Designing a nanobody against a Pseudomonas DUF4376 protein

The surface that this nanobody covers on its target, a DUF4376 domain-containing protein from Pseudomonas, is mostly helical, with leucines and an alanine lying among charged side chains. The structures here are computed, and every shift in binding is a prediction, never a measurement.

Target sequence: MMDVALALEDLVPAACRGGSLTDNTREQYEALRWEDDRPKPTWEQLESAWAERQPEIAREDFKEERRKAVAAITVELDGQVFDGNEVSQSRMARAILALVDGEEAPWVLHDNTVITVTRDKLLAVLRLAGKRQTELWIPPANVS

Starting nanobody: EVQLVESGGGLVQAGGSLRLSCVASGISIDGMILAWYRQPPGNERDWVATIFNDLLLYADSVKGRFTVSRDNAKNTLYLQMNSLEPEDTATYYCWDPENRIWGQGTLVTVSS

Modelled complex:
């Protein structure tokens, strides 16, 4: 849906005008009182400006969705769901280095359940989280 | 067979620099957690640094002086050691916690 106010700002920055643009309709735009010395854009010119904006909007939306996805990484192992974001990966790495063979440590799952984990289990979870983060950062080959 | 082979140790004066290498064979280091440890004479092994993808962790005693890095094409882990102090004298080991493999170690001696 075209944002008429943004499209107008692209064509006539800070336009002198009166009326409302809140419903993003042609009728509301054409009823707009035009007080600017610059020509009032046609509806078709707004549509063209809006279309030209779409690649940048899509790019920014993709970046935001990727950032949210990385922050929300979870991984499943043995029917248990672990947090796998960057903070959790750092905690896993530190725990892996601190544990000796056969030692167990308490660990808080994504749902706040507390389990015990070995170093080997944390290693497996860490590798899954790292792989997921890499996949989220690299777009599929067919995305252009 | 998985092997880790350290090199680059030697004698250096305080304030000097060394770069250690750990070449892995039998595994790819890409996507692995790997660590550097050191064993001072007559003491136990102490953790120095860890790398996992872009995650870099350092012991407090080496922060700002040591840098861990890797070159996946050469299957090699590095430890750049700057501003060396006599307390850094130790045998340095690379450690693969997943395969439970230590390298043979490389000796670093820092003289006053």
């Amino acid at each position: 849906m075209m944002d008429v106010a943004l499209a107008l700002e692209d064509l006539v920055p800070a336009a002198c005008r009166g009326g409302s643009l809140t419903d993003n309709t042609r009728e509301q735009y054409e009823a707009l009182r035009w007080e600017d010395d610059r020509p009032k854009p046609t509806w078709e010119q707004l549509e063209s400006a809006w279309a030209e904006r779409q690649p940048e909007i899509a790019r920014e939306d993709f970046k935001e969705e990727r950032r949210k996805a990385v922050a929300a990484i979870t991984v499943e192992l043995d029917g248990q769901v672990f947090d796998g974001n960057e903070v959790s990966q750092s905690r896993m790495a530190r725990a892996i280095l601190a544990l000796v063979d056969g030692e167990e440590a308490p660990w808080v799952l994504h749902d706040n359940t507390v389990i015990t984990v070995t170093r080997d289990k944390l290693l497996a979870v860490l590798r899954l989280a790292g792989k997921r983060q890499t996949e989220l950062w690299i777009p599929p080959a067919n995305v252009s | 067979e998985v092997q880790l082979v350290e090199s680059g140790g030697g004698l250096v004066q305080a304030g000097g620099s060394l770069r250690l290498s750990c070449v892995a064979s039998g595994i790819s280091i890409d996507g692995m957690i790997l660590a550097w440890y050191r064993q001072p004479p007559g003491n136990e092994r102490d953790w120095v640094a860890t790398i996992f993808n872009d995650l870099l962790l350092y012991a407090d005693s080496v922060k700002g002086r040591f840098t861990v890095s890797r070159d996946n094409a050469k299957n090699t882990l590095y430890l750049q050691m700057n501003s060396l102090e006599p307390e850094d004298t130790a045998t340095y080991y690379c450690w693969d916690p997943e395969n439970r493999i230590w390298g043979q170690g490389t000796l670093v001696t820092v003289s006053s």

Numbering runs sequentially along each chain, not by an antibody scheme. At the outset, the binder's CDR2 loop lies along the target helix spanning Gln89 to Leu97, while CDR1 and CDR3 reach the helix carrying Arg127. Every mutation is in the binder, and each trial is compared with the running best.

What does Leu57 to Tyr do in CDR2?

Result: It is expected to hurt badly. Leu57 rests against the target's Arg94, whose long carbon stem can serve as a nonpolar surface. With tyrosine, no reliable complex is predicted, perhaps because this spot suits a compact side chain. Leucine stays.

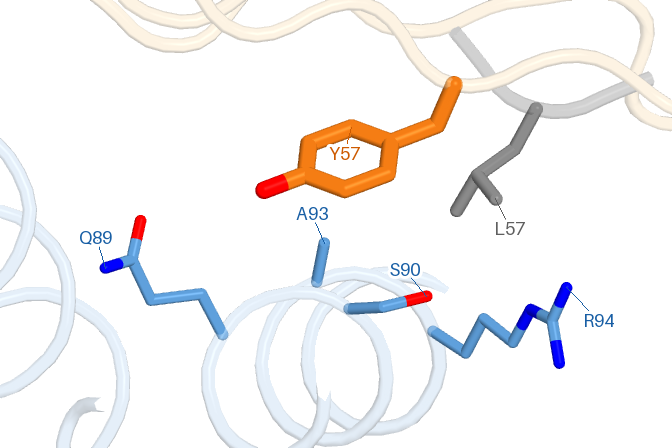
Leu57 to Tyr near the target's Gln89, Ser90, Ala93 and Arg94, with the old side chain gray, the new one orange and target residues blue. Only one of the repeated predictions is pictured each time, with dashes for its possible hydrogen bonds; only those that persist from model to model count as bonds in the text.

How does Ser28 to Asp fare in CDR1?

Result: This mutation is expected to help, and it joins the running best. Neither side chain keeps a steady hold on the target, so the contacts do not explain the gain.

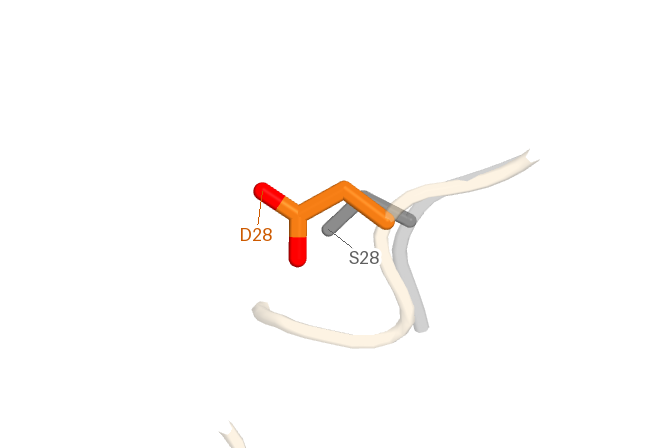
Ser28 to Asp, with no target residue near enough to draw.

What comes of pairing Leu55 to Val in CDR2 with Glu98 to Asp in CDR3?

Result: The pair is expected to hurt severely and is dropped. Leu55 touches the target's Ser90, and Glu98 forms a salt bridge with its Arg127. Both replacements are one carbon shorter and might fall short of those partners, but the variant has no dependable binding position, and either could be responsible.

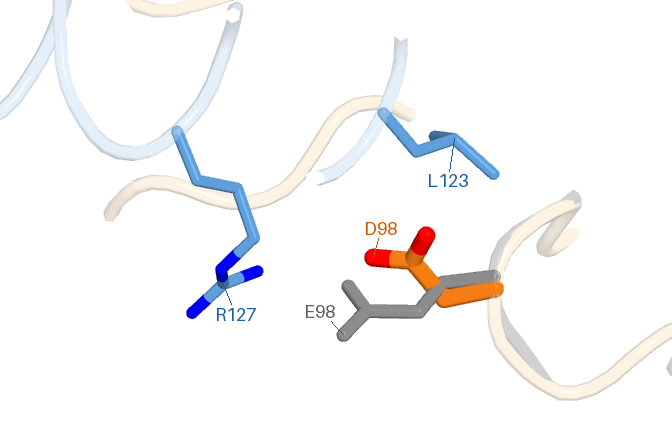
Glu98 to Asp, overlaid on the earlier pose, with the target's Leu123 and Arg127.

What about Arg100 to Lys in CDR3?

Result: Binding is expected to stay about the same, so the running best stands. Arginine bridges to the target's Asp101 and Asp120, whereas lysine bridges only to Asp101. Both sit near the like-charged Arg119. The second bridge appears dispensable.

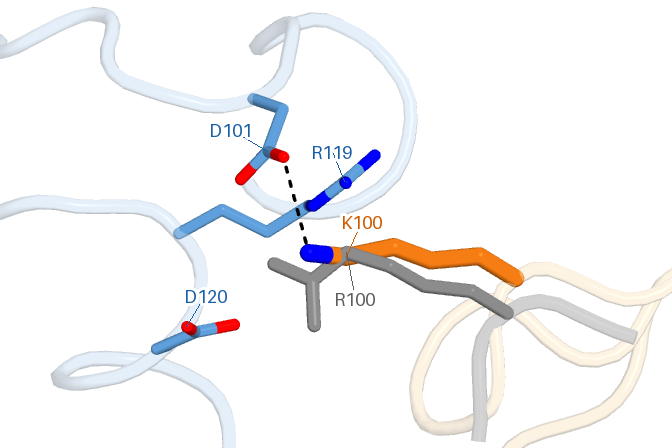
Arg100 to Lys beside the target's Asp101, Arg119 and Asp120.

Suppose CDR2 takes both Asp54 to Ser and Leu57 to Phe?

Result: Together they are expected to hurt greatly, and neither is kept. Asp54 has no stable partner, while Leu57 lies against the target's Arg94. As with tyrosine at 57, no credible complex emerges. That casts suspicion on the ring, although Ser54 may contribute.

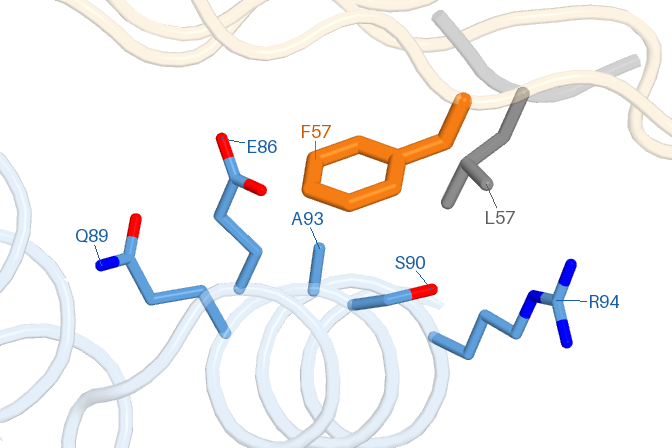
Leu57 to Phe near the target's Glu86, Gln89, Ser90, Ala93 and Arg94.

What follows from Gly31 to Asp in CDR1 plus Phe52 to Tyr in CDR2?

Result: This combination is expected to hurt heavily and is set aside. Gly31 grazes the target's Arg127, and Phe52 covers its Leu126 and Gly130. The variant cannot be placed with confidence. A hydroxyl could be awkward on that nonpolar patch, but the two effects cannot be separated.

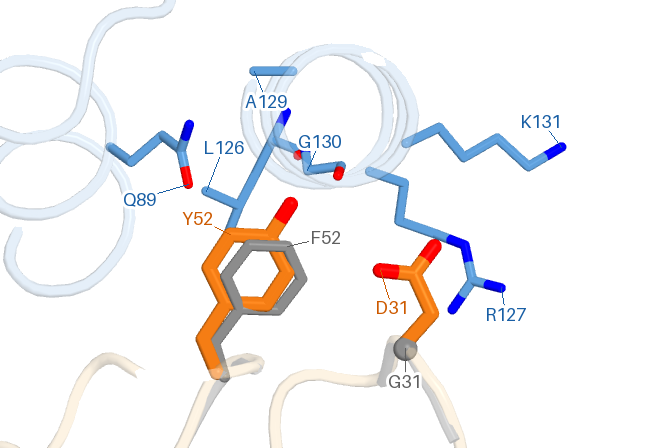
Phe52 to Tyr and Gly31 to Asp, overlaid on the earlier pose, with target residues including Leu126, Arg127 and Gly130.

How does the design respond to Ile33 to Met in CDR1 along with Arg100 to Lys?

Result: The two are expected to help a great deal, and both are carried forward. Ile33 touches the target's Ala93 and Leu126; methionine keeps these and adds Ile96, Leu97 and Leu123. Lys100 bridges to both target aspartates, as arginine does. The binder's Pro97 also gains the target's Leu123, while Thr50 loses its Leu97.

Since Lys100 alone makes little difference, methionine is the likely source of the gain. Its flexible, unbranched chain seems to fit between the helices.

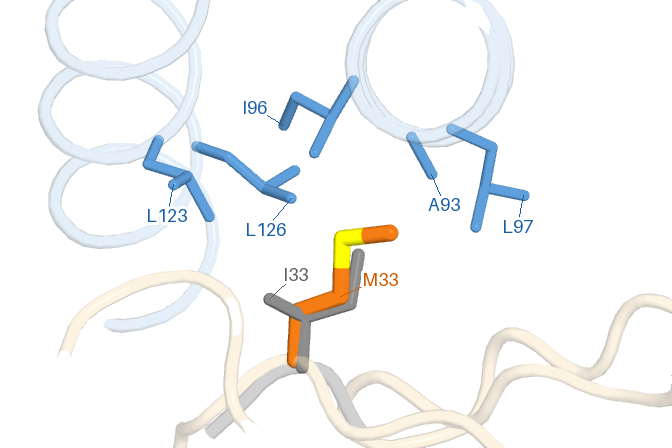
Ile33 to Met among the target's Ala93, Ile96, Leu97, Leu123 and Leu126.

Where do Met33 to Leu and Glu98 to Trp lead?

Result: They are expected to hurt, and the running best is unchanged. Of methionine's partners on the target, leucine retains only Ala93. Tryptophan lies against the target's Leu123, Ala124 and Arg127 but cannot form glutamate's salt bridge. The binder's Gly31 also loses its backbone hydrogen bond to Arg127. Any of these losses could matter.

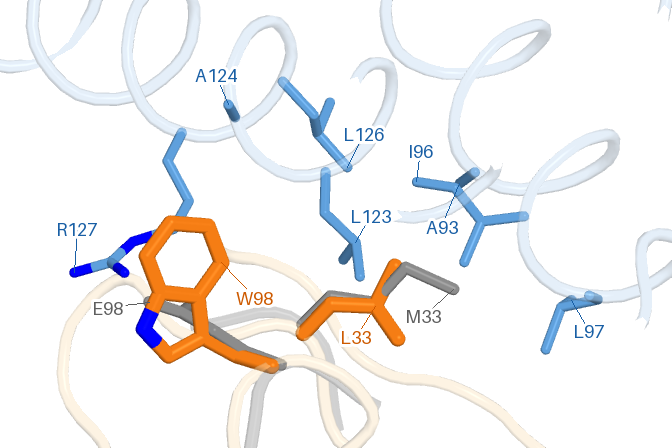
Met33 to Leu and Glu98 to Trp, with target residues including Ala93, Leu123, Ala124 and Arg127.

What is the effect of Thr50 to Phe in CDR2?

Result: Phenylalanine is expected to help and enters the running best. Threonine only brushes the target's Leu97, while the ring presses against both Ala93 and Leu97, plausibly filling a nonpolar gap. Neighbours adjust as well. The framework's Tyr37 now meets the target's Leu97 and hydrogen-bonds to its backbone, and Met33 trades the target's Ala93, Ile96 and Leu97 for Arg127.

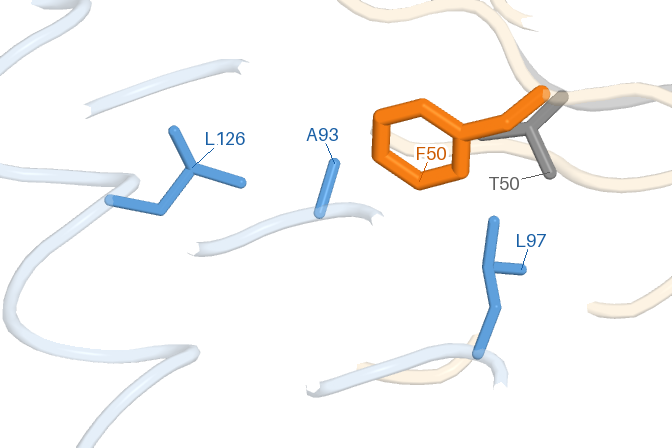
Thr50 to Phe beside the target's Ala93, Leu97 and Leu126.

And Leu55 to Ser in CDR2?

Result: Serine is expected to hurt, so leucine remains. Leu55 lies across the target's Gln89 and Ser90, whereas serine makes no lasting contact. Although these partners are polar, reaching them seems to matter more than matching their polarity.

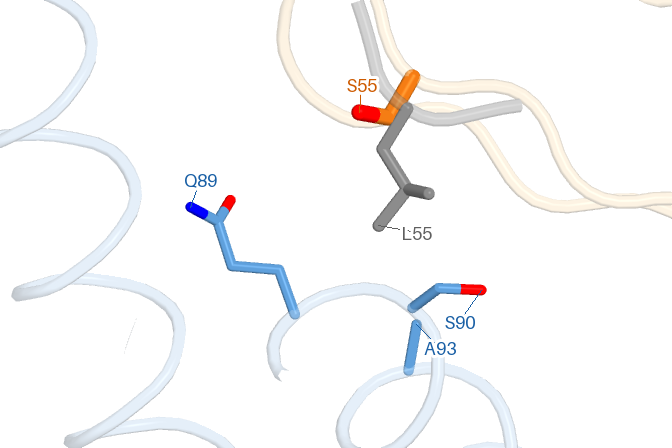
Leu55 to Ser near the target's Gln89, Ser90 and Ala93.

What happens with Phe50 to Tyr?

Result: The swap is expected to hurt and is not kept. Both rings touch the target's Ala93 and Leu97, so the contacts alone give no reason. One possibility is the cost of burying a hydroxyl in nonpolar surroundings.

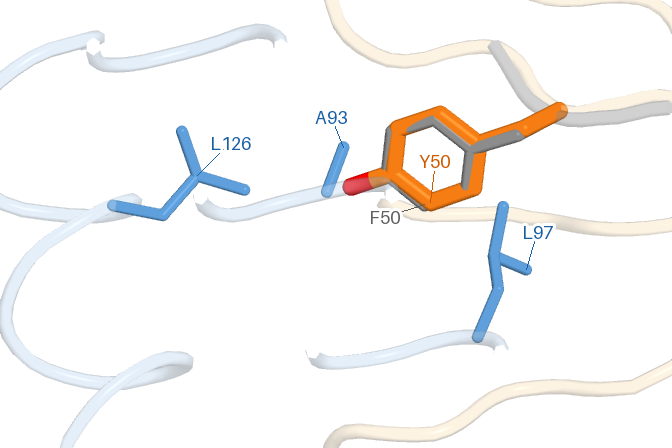
Phe50 to Tyr beside the target's Ala93, Leu97 and Leu126.

How about Gly31 to Glu?

Result: No real change is expected, and glycine stays. Either residue hydrogen-bonds to the target's Arg127 through its backbone, which needs no particular side chain. The added acid forms no salt bridge.

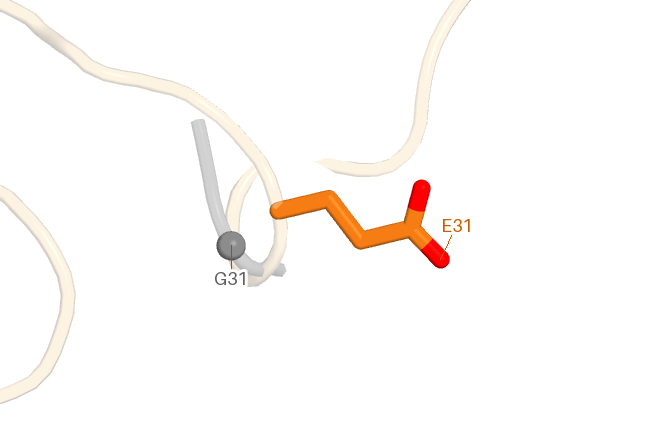
Gly31 to Glu, with no target residue close enough to show.

What does Lys100 to His bring?

Result: It is expected neither to help nor to hurt, so lysine is retained. In the running best, Lys100 bridges to the target's Asp120, which histidine, usually uncharged, scarcely reaches. This suggests that the bridge contributes little.

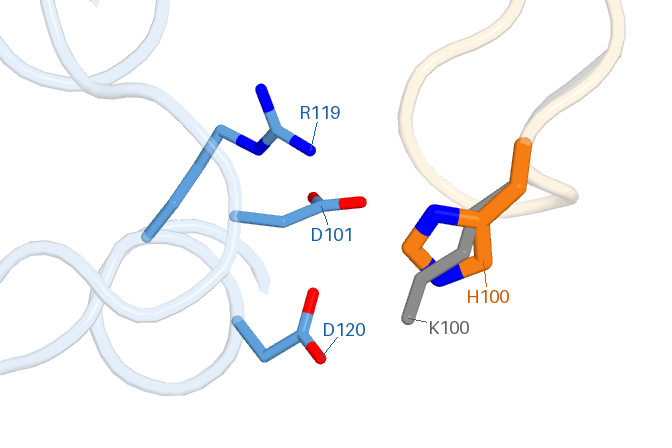
Lys100 to His near the target's Asp101, Arg119 and Asp120.

And Lys100 to Tyr, at the same position?

Result: Tyrosine is expected to hurt sharply and is discarded. Lysine's bridge to the target's Asp120 gives way to a complex too uncertain to interpret. Because histidine is tolerated, lost charge is an unlikely explanation by itself; the larger ring may fit poorly.

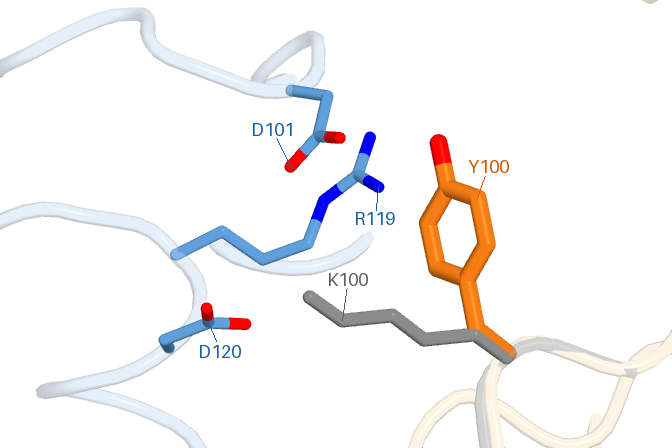
Lys100 to Tyr, overlaid on the earlier pose, with the target's Asp101, Arg119 and Asp120.

What does Leu57 to Arg do?

Result: It is expected to hurt considerably, and Leu57 stays. Arginine gives up leucine's packing against the target's Ala93 and Arg94 for a hydrogen bond to Ser90. Met33 shifts from the target's Arg127 back to Ala93, Ile96 and Leu97, Phe52 also loses Arg127, and Tyr37 loses its hydrogen bond. Like the rings tried here, arginine may be too large, and its charge is probably unwelcome beside Arg94.

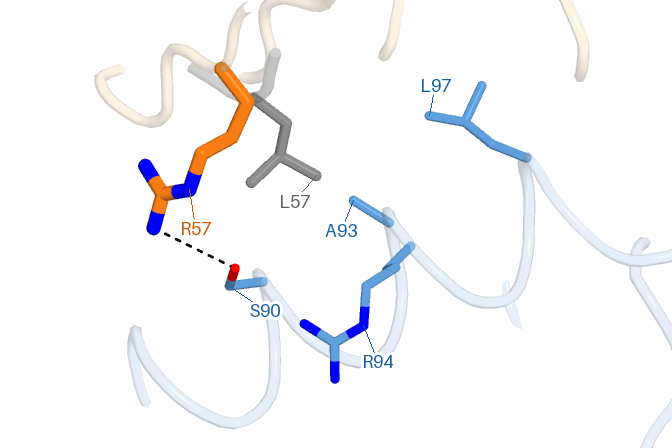
Leu57 to Arg near the target's Ser90, Ala93, Arg94 and Leu97.

What if CDR3 takes Trp95 to Asp and Glu98 to Trp?

Result: These mutations are expected to hurt badly, and both are dropped. Trp95 leans on the target's Arg119, and Glu98 pairs with its Arg127. Aspartate could in principle attract Arg119, yet no trustworthy complex is predicted. Losing the ring, the salt bridge or both may be the cause.

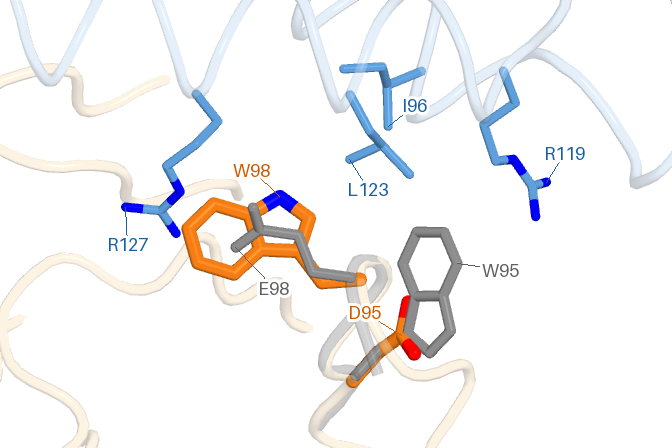
Glu98 to Trp and Trp95 to Asp, overlaid on the earlier pose, with the target's Ile96, Arg119, Leu123 and Arg127.

How does Met32 to Asp fare in CDR1?

Result: Binding is expected to hold about level, and methionine remains. Both residues only skim the target's Arg127, and the new charge finds no salt bridge.

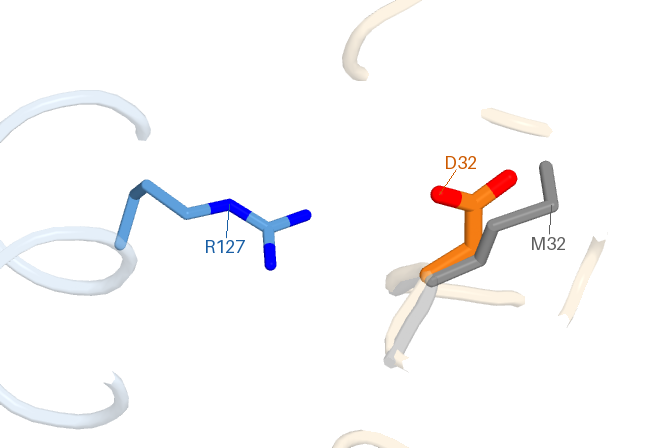
Met32 to Asp near the target's Arg127.

The best design overall carries Ser28 to Asp, Ile33 to Met, Thr50 to Phe and Arg100 to Lys. Its interface is confidently modelled, and it is predicted to bind far better than the starting nanobody.

Final sequence: EVQLVESGGGLVQAGGSLRLSCVASGIDIDGMMLAWYRQPPGNERDWVAFIFNDLLLYADSVKGRFTVSRDNAKNTLYLQMNSLEPEDTATYYCWDPENKIWGQGTLVTVSS

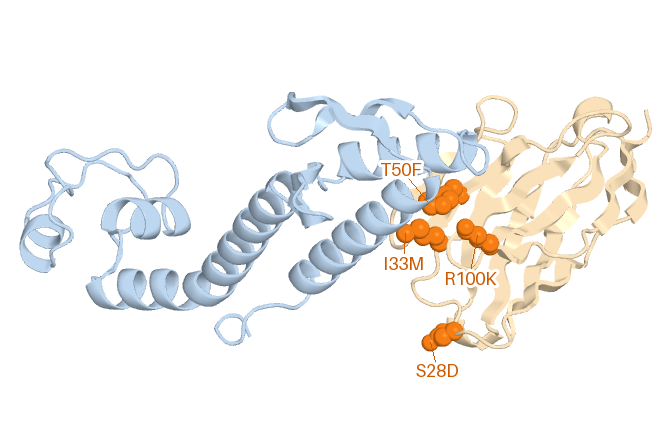
The final complex, with the target pale blue, the binder pale orange and the side chains that differ from the start as orange spheres.

So what does this target want? The predictions favor nonpolar packing on both helices. The binder's Phe50, Tyr37 and Trp47 gather around the target's Leu97, with Phe50 also reaching Ala93. A flexible Met33 and an aromatic Phe52 cover the target's Leu126 and Arg127, and Pro97 meets its Leu123. Leucines suit binder positions 55 and 57, along the target's Gln89, Ser90, Ala93 and Arg94.

Around this core, the favored design holds the target's Arg127 with Glu98 and the Gly31 backbone, and rests Trp95 on its Arg119, although Glu98 and Trp95 are only ever replaced alongside other mutations. Binder position 100 accepts arginine, lysine or histidine, and aspartate is preferred to serine at 28 for no visible reason. The predictions argue against rings or arginine at 57, serine at 55, and tyrosine at 50 or 100, and they show no benefit from glutamate at 31 or aspartate at 32.